The target is the B5 domain of the phenylalanine--tRNA ligase beta subunit from Methanocaldococcus jannaschii. The site centres on a helix and the loop leading into it, with a strand and a second helix nearby.

Target sequence: LKEDVLETTSEYINKVLGANLTPGTIINYLRRCRLDAQFVDNKIKVFIPAYRVDIFGEIDIAEEVAIAYGYNKFSG

The binder is an antibody Fv, which starts as: VH: QVQLVQSGAEVKKPGASVKVSCKAFGYTFTLDFMHWVRQAPGQGLEWVGWINPFNGGTNYAQKFQGRVTMTRDTSISTAYMELSRLRSDDTAVYYCARDDPDRGVLDIWGQGTMVTVSS VL: DIQMTQSPSSVSASVGDRVTIACRASESIETLVNWYQQRPGKAPQLLIYATSNLESGVPSRFSGSGSGTDFTLTINSLQPEDFATYYCQQDLIFPMTFGGGTKLEIK

In silico complex, binder last:
């Protein structure tokens, strides 16, 4: 399997999550999920390793970000 | 060499508007968000908002909502911030700064534009 | 919004001293804190990003640490050029917010 590249935007991610994360935070969260990401041409390019057969589109990227964001949002 | 060059100092009366420009050099202007940050004399840094130069989308701090308009002209790689209904407490140096999302920072700052609001 | 609280607001120190500046976030920002240096009459300059990473060209006498809500900037063996104002800034969510600043003055 080849590594795939998906594009998304901070605007799309934040719309899906109902959040206001900076692009830097989104990239940081993706890298924690072992998804390399770069901010290129006003977009976020996400590099999908071959073993991640569950990531097909922008919504799947948003789900990975949401998981990381959910851990950070724990409060009493 | 990457740099941001801002327009010169402005003196305004209360109730007027000011428009500050920020011209980008040495990189492709549309690729990165442009932020505006101000600093009143002897005070700290206050985020005003950002513009996405690719699509013109903006995000403003609540305090400035309704008084600030950020625009850009991609043909000359220039961002603008206009602040209306000026008050004396709008006296500040206004900086533009480039977003570097890979590091999550504001990495390149303009030299600042002093805006003085006095009667 | 995330409030950033810096302490102290000013410090008097001598060349060669070690200085530590604290920054506290009102909620966890993990490691997403940046530090800027501002010399009088100049624009801020990036010093440290993501808690502890030095910007290119920043001397090794600068270091940063912390996580969650509590962060520090440390300057070992102060030099004359280090007398400036220092700001922390969170990069988790908009609006970006800065600490109130710490002015480092020569004793």

Binder residues are marked VH or VL and numbered sequentially along each chain, not by an antibody scheme. All structures and binding changes here are computed, not measured in the lab. Each variant is made from and compared with the parent, the best design so far.

## Variant 1

What does VH N59→D / VL S28→G do to the binder's affinity for the target?

Prediction: Lowers it, so the parent stays. VH N59 only grazes target N20, and VL S28 has no steady contact. The variant cannot be placed reliably, and these sparse contacts do not explain the loss.

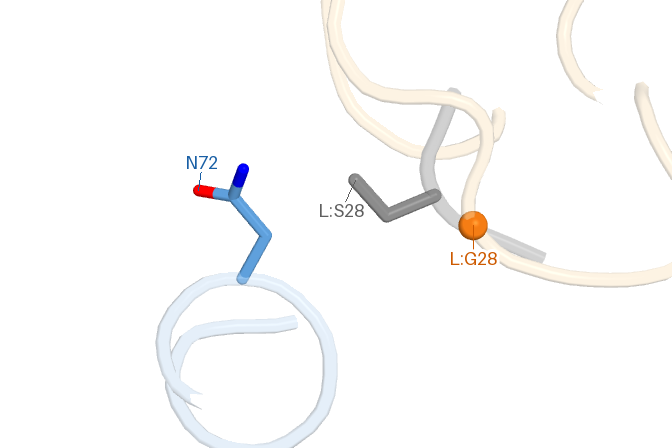
VL S28→G near target N72, with the old side chain gray, the new orange and the target blue. The close-ups each come from a single predicted structure, whose polar contacts are dashed; the text goes by what most predictions agree on, which may be fewer bonds.

## Variant 2

Is VL L32→F expected to keep, gain or lose binding?

Prediction: Likely to gain binding, and it becomes the parent. In CDR-L1, leucine rests against target T25 alone, while phenylalanine also reaches target N28 and Y29. Covering more of the helix with a broad ring seems to outweigh the loss of two VH hydrogen bonds to the target backbone.

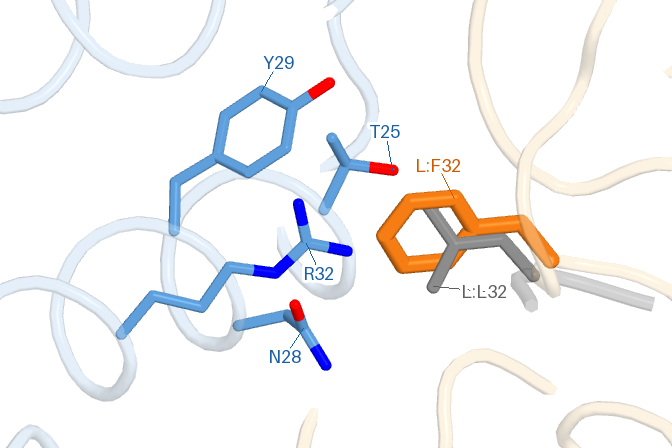
VL L32→F with target T25, N28, Y29 and R32.

## Variant 3

With VH F33→A / VL E30→L / VL I93→M, is binding tightened or loosened?

Prediction: Greatly loosened, by the look of it. In the parent, VH F33 touches target N42, VL I93 lies against target N20 and L21, and VL E30 forms a salt bridge with target R32 and hydrogen bonds to Y29 and N72. No dependable pose emerges. Leucine cannot make those polar bonds, though any of the substitutions may contribute.

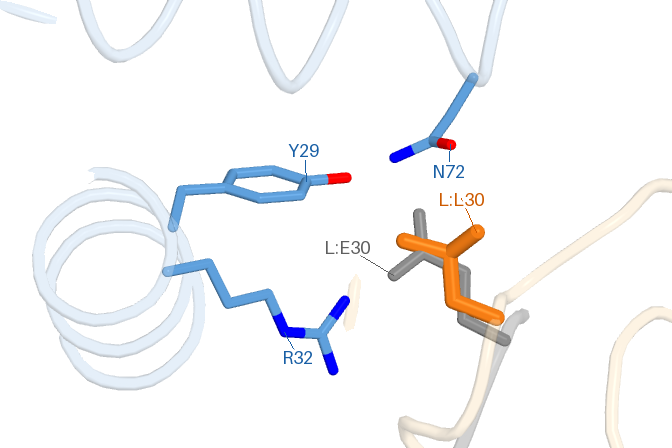
VL E30→L with target Y29, R32 and N72.

## Variant 4

What does VH N52→Y do to affinity?

Prediction: Lowers it. This CDR-H2 asparagine hydrogen-bonds to target N42. Tyrosine bonds to that residue's backbone and packs against target F39 and N42, but VH T30 and F54 lose their contacts with target N42, and VH L31 its packing with target D41. The larger ring may crowd its neighbours.

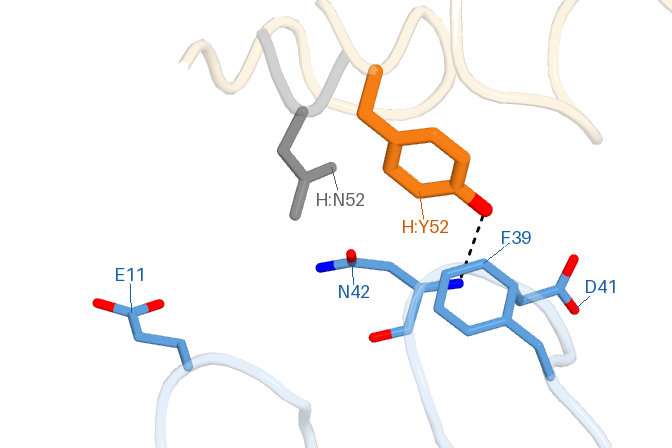
VH N52→Y with target E11, F39, D41 and N42.

## Variant 5

Should VH L31→Q / VH N52→R / VL F32→N keep, gain or lose binding?

Prediction: Likely to lose much of it. The parent's VH L31 and N52 both hydrogen-bond to target N42, while VL F32 covers the helix. Removing that ring and putting a long arginine at VH 52 are both plausible costs, but the variant has no trustworthy pose to check.

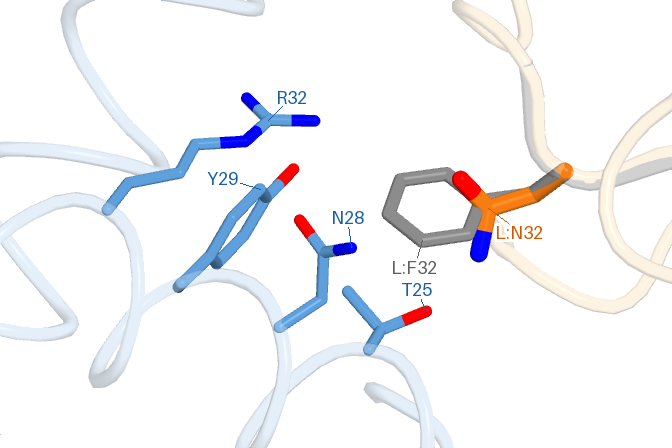
VL F32→N overlaid on the parent's pose, with target T25, N28 and Y29.

## Variant 6

Does VH T30→Y / VH D99→H tighten or loosen binding?

Prediction: Loosens it sharply, it seems. VH T30 bonds to target N42 through its backbone, and VH D99, in CDR-H3, has no consistent target contact. The variant's placement is uncertain, and the contacts offer no clear cause.

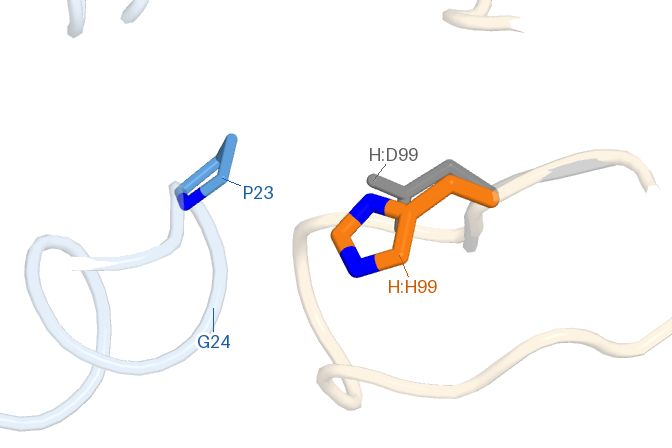
VH D99→H overlaid on the parent's pose, with target P23 and G24.

## Variant 7

What does VL L92→R / VL I93→L / VL F94→M do to affinity?

Prediction: Lowers it greatly. This stretch of CDR-L3 pairs backbone to backbone with target N20 and T22 and packs along target N20 to P23. The variant finds no convincing pose, perhaps because the original side chains hold the loop in shape for that pairing.

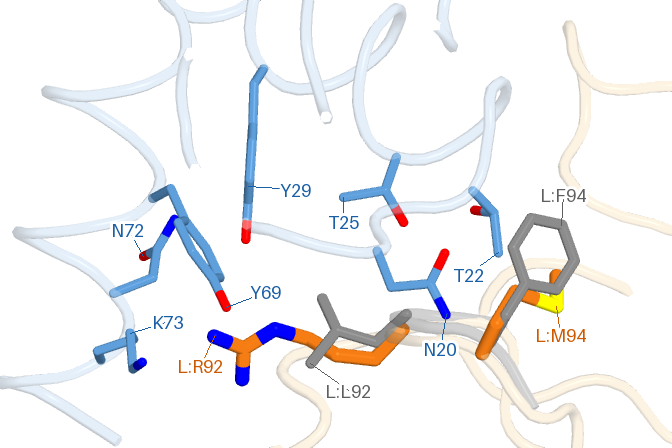
VL L92→R / VL F94→M overlaid on the parent's pose, with target N20, T22, T25 and Y69.

## Variant 8

Is VH D102→P expected to keep, gain or lose binding?

Prediction: Likely to lose binding heavily. The aspartate makes a salt bridge with target R31. Proline removes the charge and constrains the CDR-H3 backbone, and either effect could explain why no reliable pose is found.

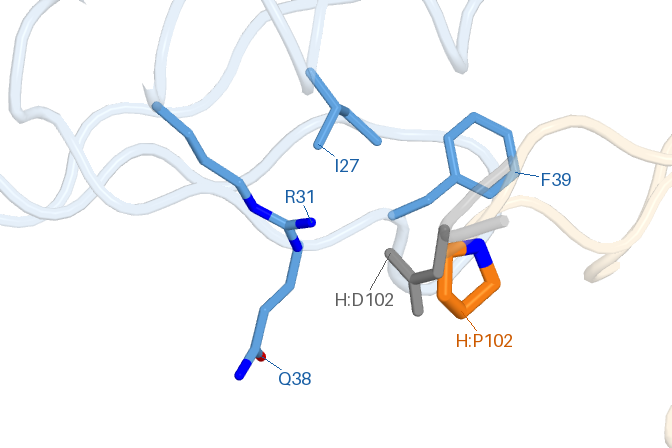
VH D102→P overlaid on the parent's pose, with target I27, R31, Q38 and F39.

## Variant 9

With VH L31→S, is binding tightened or loosened?

Prediction: Tightened, by the look of it, and the substitution is carried forward. Leucine in CDR-H1 leans on target D41 and makes a backbone bond to target N42, whereas serine only brushes D41. A small polar residue may suit that acidic neighbour better, though the contacts alone do not explain the gain.

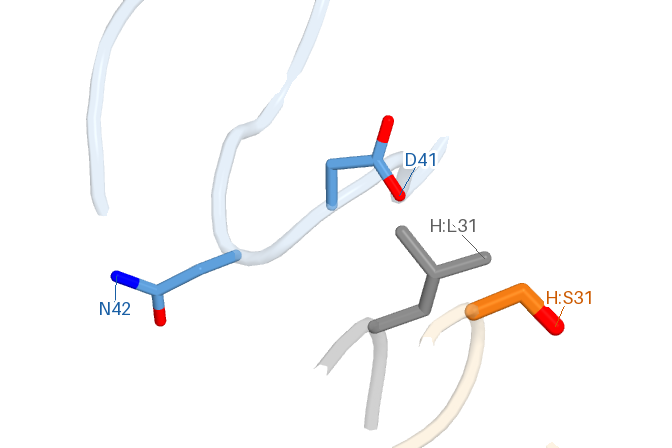
VH L31→S with target D41 and N42.

## Variant 10

What does VL E30→R do to affinity?

Prediction: Lowers it steeply. Glutamate pairs with target R32 and hydrogen-bonds to target Y29. Arginine would bring two positive charges together, a likely reason the variant has no settled pose.

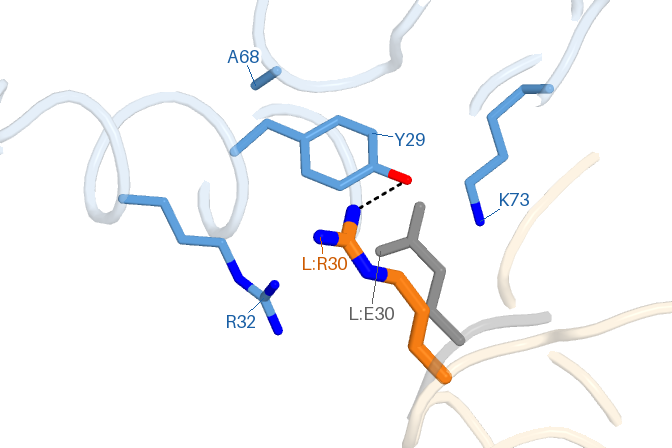
VL E30→R with target Y29, R32 and K73.

## Variant 11

Should VH F33→W / VL E30→Q keep, gain or lose binding?

Prediction: Likely to keep it, and the parent stays. Tryptophan retains contact with target F39, touches P23 and hydrogen-bonds to N42. Glutamine still holds target Y29 and replaces the salt bridge to R32 with a hydrogen bond. A neutral polar partner may therefore suffice, unless the tryptophan is masking a loss.

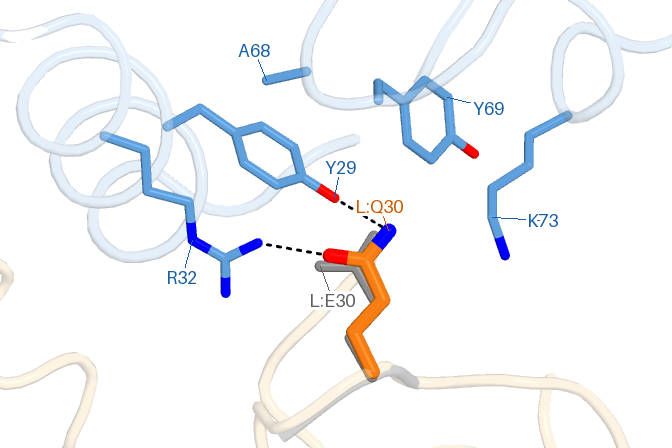
VL E30→Q with target Y29, R32 and Y69.

## Variant 12

Does VL L92→N tighten or loosen binding?

Prediction: Loosens it greatly, it appears. Leucine bonds to target T22 and T25 through its backbone, which asparagine could also do, yet the variant cannot be placed with confidence. The hydrophobic side chain may help position CDR-L3.

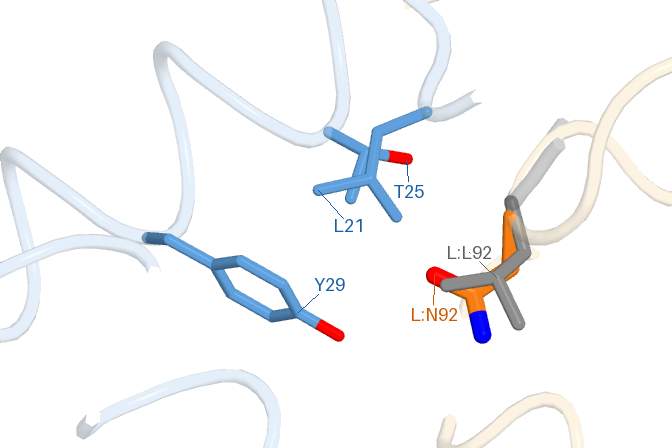
VL L92→N overlaid on the parent's pose, with target L21, T25 and Y29.

## Variant 13

What does VL L92→I / VL I93→F do to affinity?

Prediction: Lowers it. VL I92 keeps the backbone bonds, while VL F93 stays on target L21 and trades N20 for Y69. Elsewhere, VH D102 loses its salt bridge to target R31, and VL D91 a hydrogen bond to target T22. Even hydrophobic replacements seem able to disturb the fit.

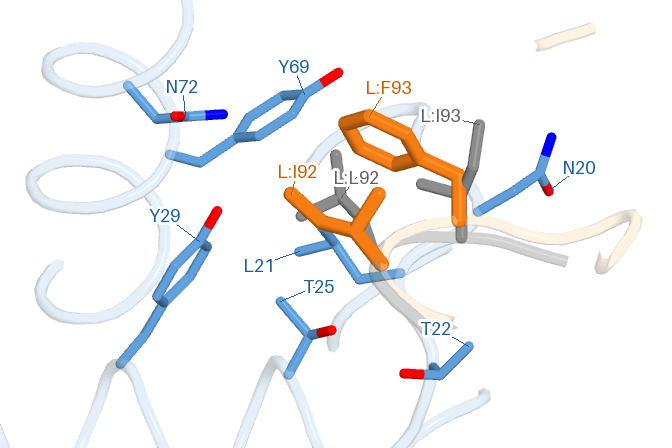
VL L92→I / VL I93→F with target N20, L21, T22 and Y69.

## Variant 14

Is VL E30→A / VL D91→T / VL F94→N expected to keep, gain or lose binding?

Prediction: Likely to lose a great deal. The substitutions remove the acid facing target R32, the aspartate bonded to target T22 and the ring lying over target N20, T22 and P23. No credible pose remains, and the three effects cannot be separated.

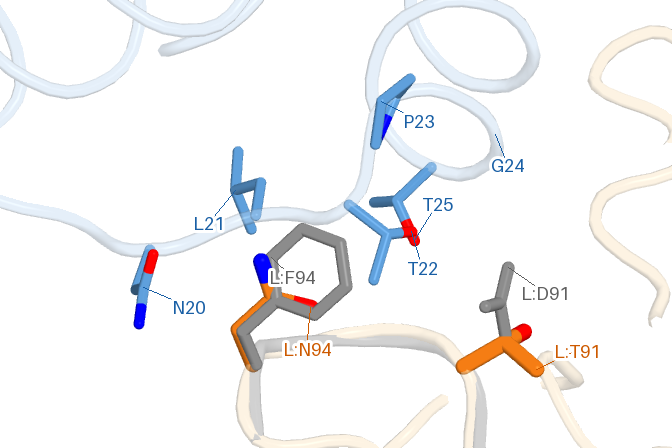
VL D91→T / VL F94→N overlaid on the parent's pose, with target N20 through T25.

## Variant 15

With VH F54→Y / VL E30→D, is binding tightened or loosened?

Prediction: Tightened, by the look of it, giving a new parent. VH F54 only skims target D41, whereas tyrosine packs against D41 and N42. The shorter acid at VL 30 keeps the salt bridge to target R32 and shifts from target Y29 to N72, which VL S28 now also bonds. Either substitution, or both, could supply the gain.

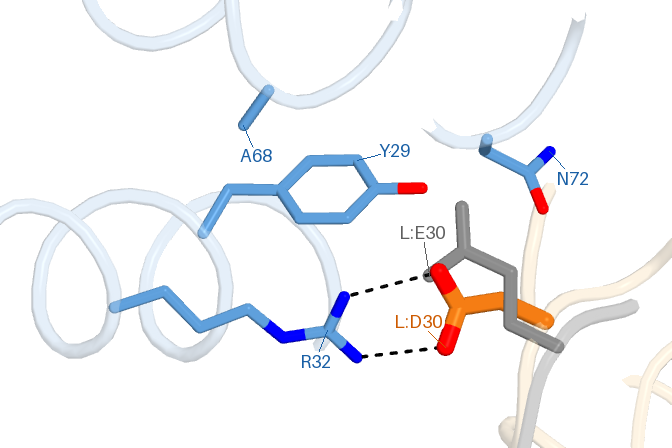
VL E30→D with target Y29, R32 and N72.

## Variant 16

What does VH D99→Y do to affinity?

Prediction: Lowers it greatly. The aspartate has no steady target contact to lose, and the variant has no reliable pose. The contacts leave this unexplained, though a change in CDR-H3 shape is possible.

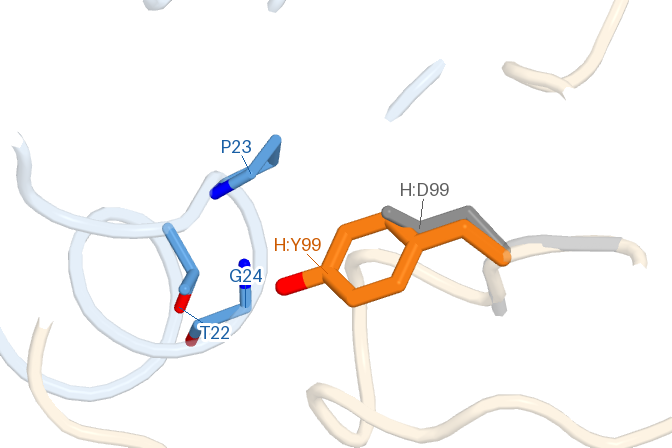
VH D99→Y overlaid on the parent's pose, with target T22, P23 and G24.

## Variant 17

Should VH D99→Y / VH D102→M / VL S52→D keep, gain or lose binding?

Prediction: Likely to gain binding, and all three are carried forward. VH Y99 now rests on target P23 and hydrogen-bonds to T22 and the G24 backbone. VH M102 exchanges the salt bridge with target R31 for packing against I27, Q38 and F39, a largely nonpolar patch. VL 52 makes no steady contact before or after. Since the tyrosine alone fares badly, its effect depends on its companions; perhaps methionine lets CDR-H3 settle where the ring fits.

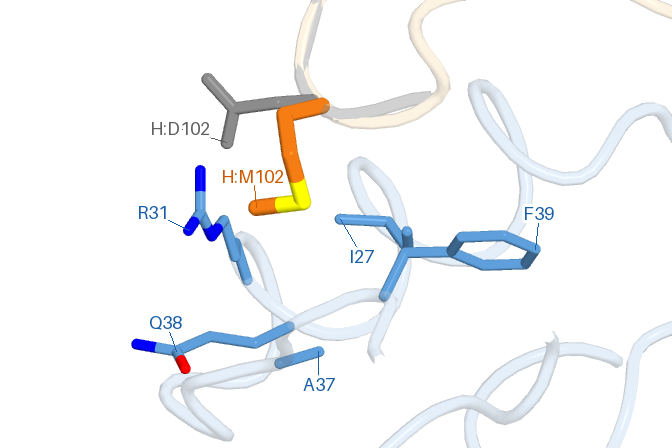
VH D102→M with target I27, R31, Q38 and F39.

## Variant 18

With VH F33→N, is binding tightened or loosened?

Prediction: Seemingly neither, so the parent stays. Asparagine gives up packing against target F39 and only grazes N42, while VL F94 gains a backbone hydrogen bond to target N20. The ring appears dispensable in this parent.

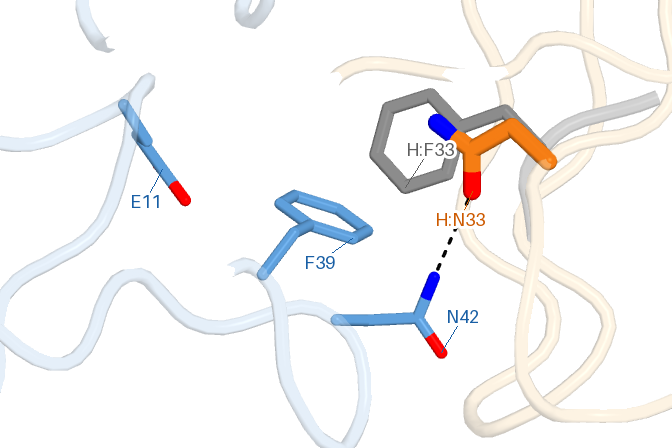
VH F33→N with target E11, F39 and N42.

## What does this target want from a binder?

The best design is variant 17, predicted to bind far better than the start. It carries VH L31→S / VH F54→Y / VH D99→Y / VH D102→M / VL E30→D / VL L32→F / VL S52→D.

Its sequence: VH: QVQLVQSGAEVKKPGASVKVSCKAFGYTFTSDFMHWVRQAPGQGLEWVGWINPYNGGTNYAQKFQGRVTMTRDTSISTAYMELSRLRSDDTAVYYCARYDPMRGVLDIWGQGTMVTVSS VL: DIQMTQSPSSVSASVGDRVTIACRASESIDTFVNWYQQRPGKAPQLLIYATDNLESGVPSRFSGSGSGTDFTLTINSLQPEDFATYYCQQDLIFPMTFGGGTKLEIK

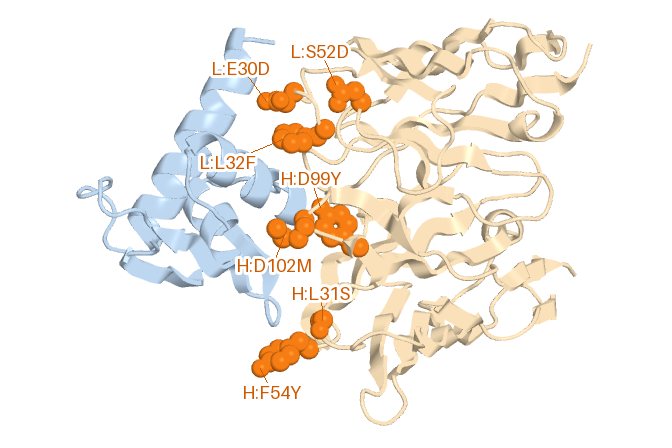
The final complex, with the target pale blue, the binder pale orange and the changed side chains as orange spheres.

The predictions favor leaving VL D91, L92, I93 and F94 intact along target N20 to T25, where they combine backbone hydrogen bonds with close packing. On the helix, they favor an aromatic ring at VL 32 and an acid at VL 30 facing target R32, although glutamine is tolerated alongside VH W33.

In CDR-H3, they favor VH Y99 against target T22 to G24 together with a flexible, hydrophobic VH M102 against target I27 and F39, a pairing tested only with VL D52. Near target D41 and N42, they favor small polar residues at VH 31 and 52, with tyrosine at VH 54 as part of a paired gain. VH 33 is more permissive.

They argue against a positive charge at VL 30, asparagine at VL 92, bulk at VH 52, proline at VH 102, and a ring at VH 99 without its accompanying substitutions.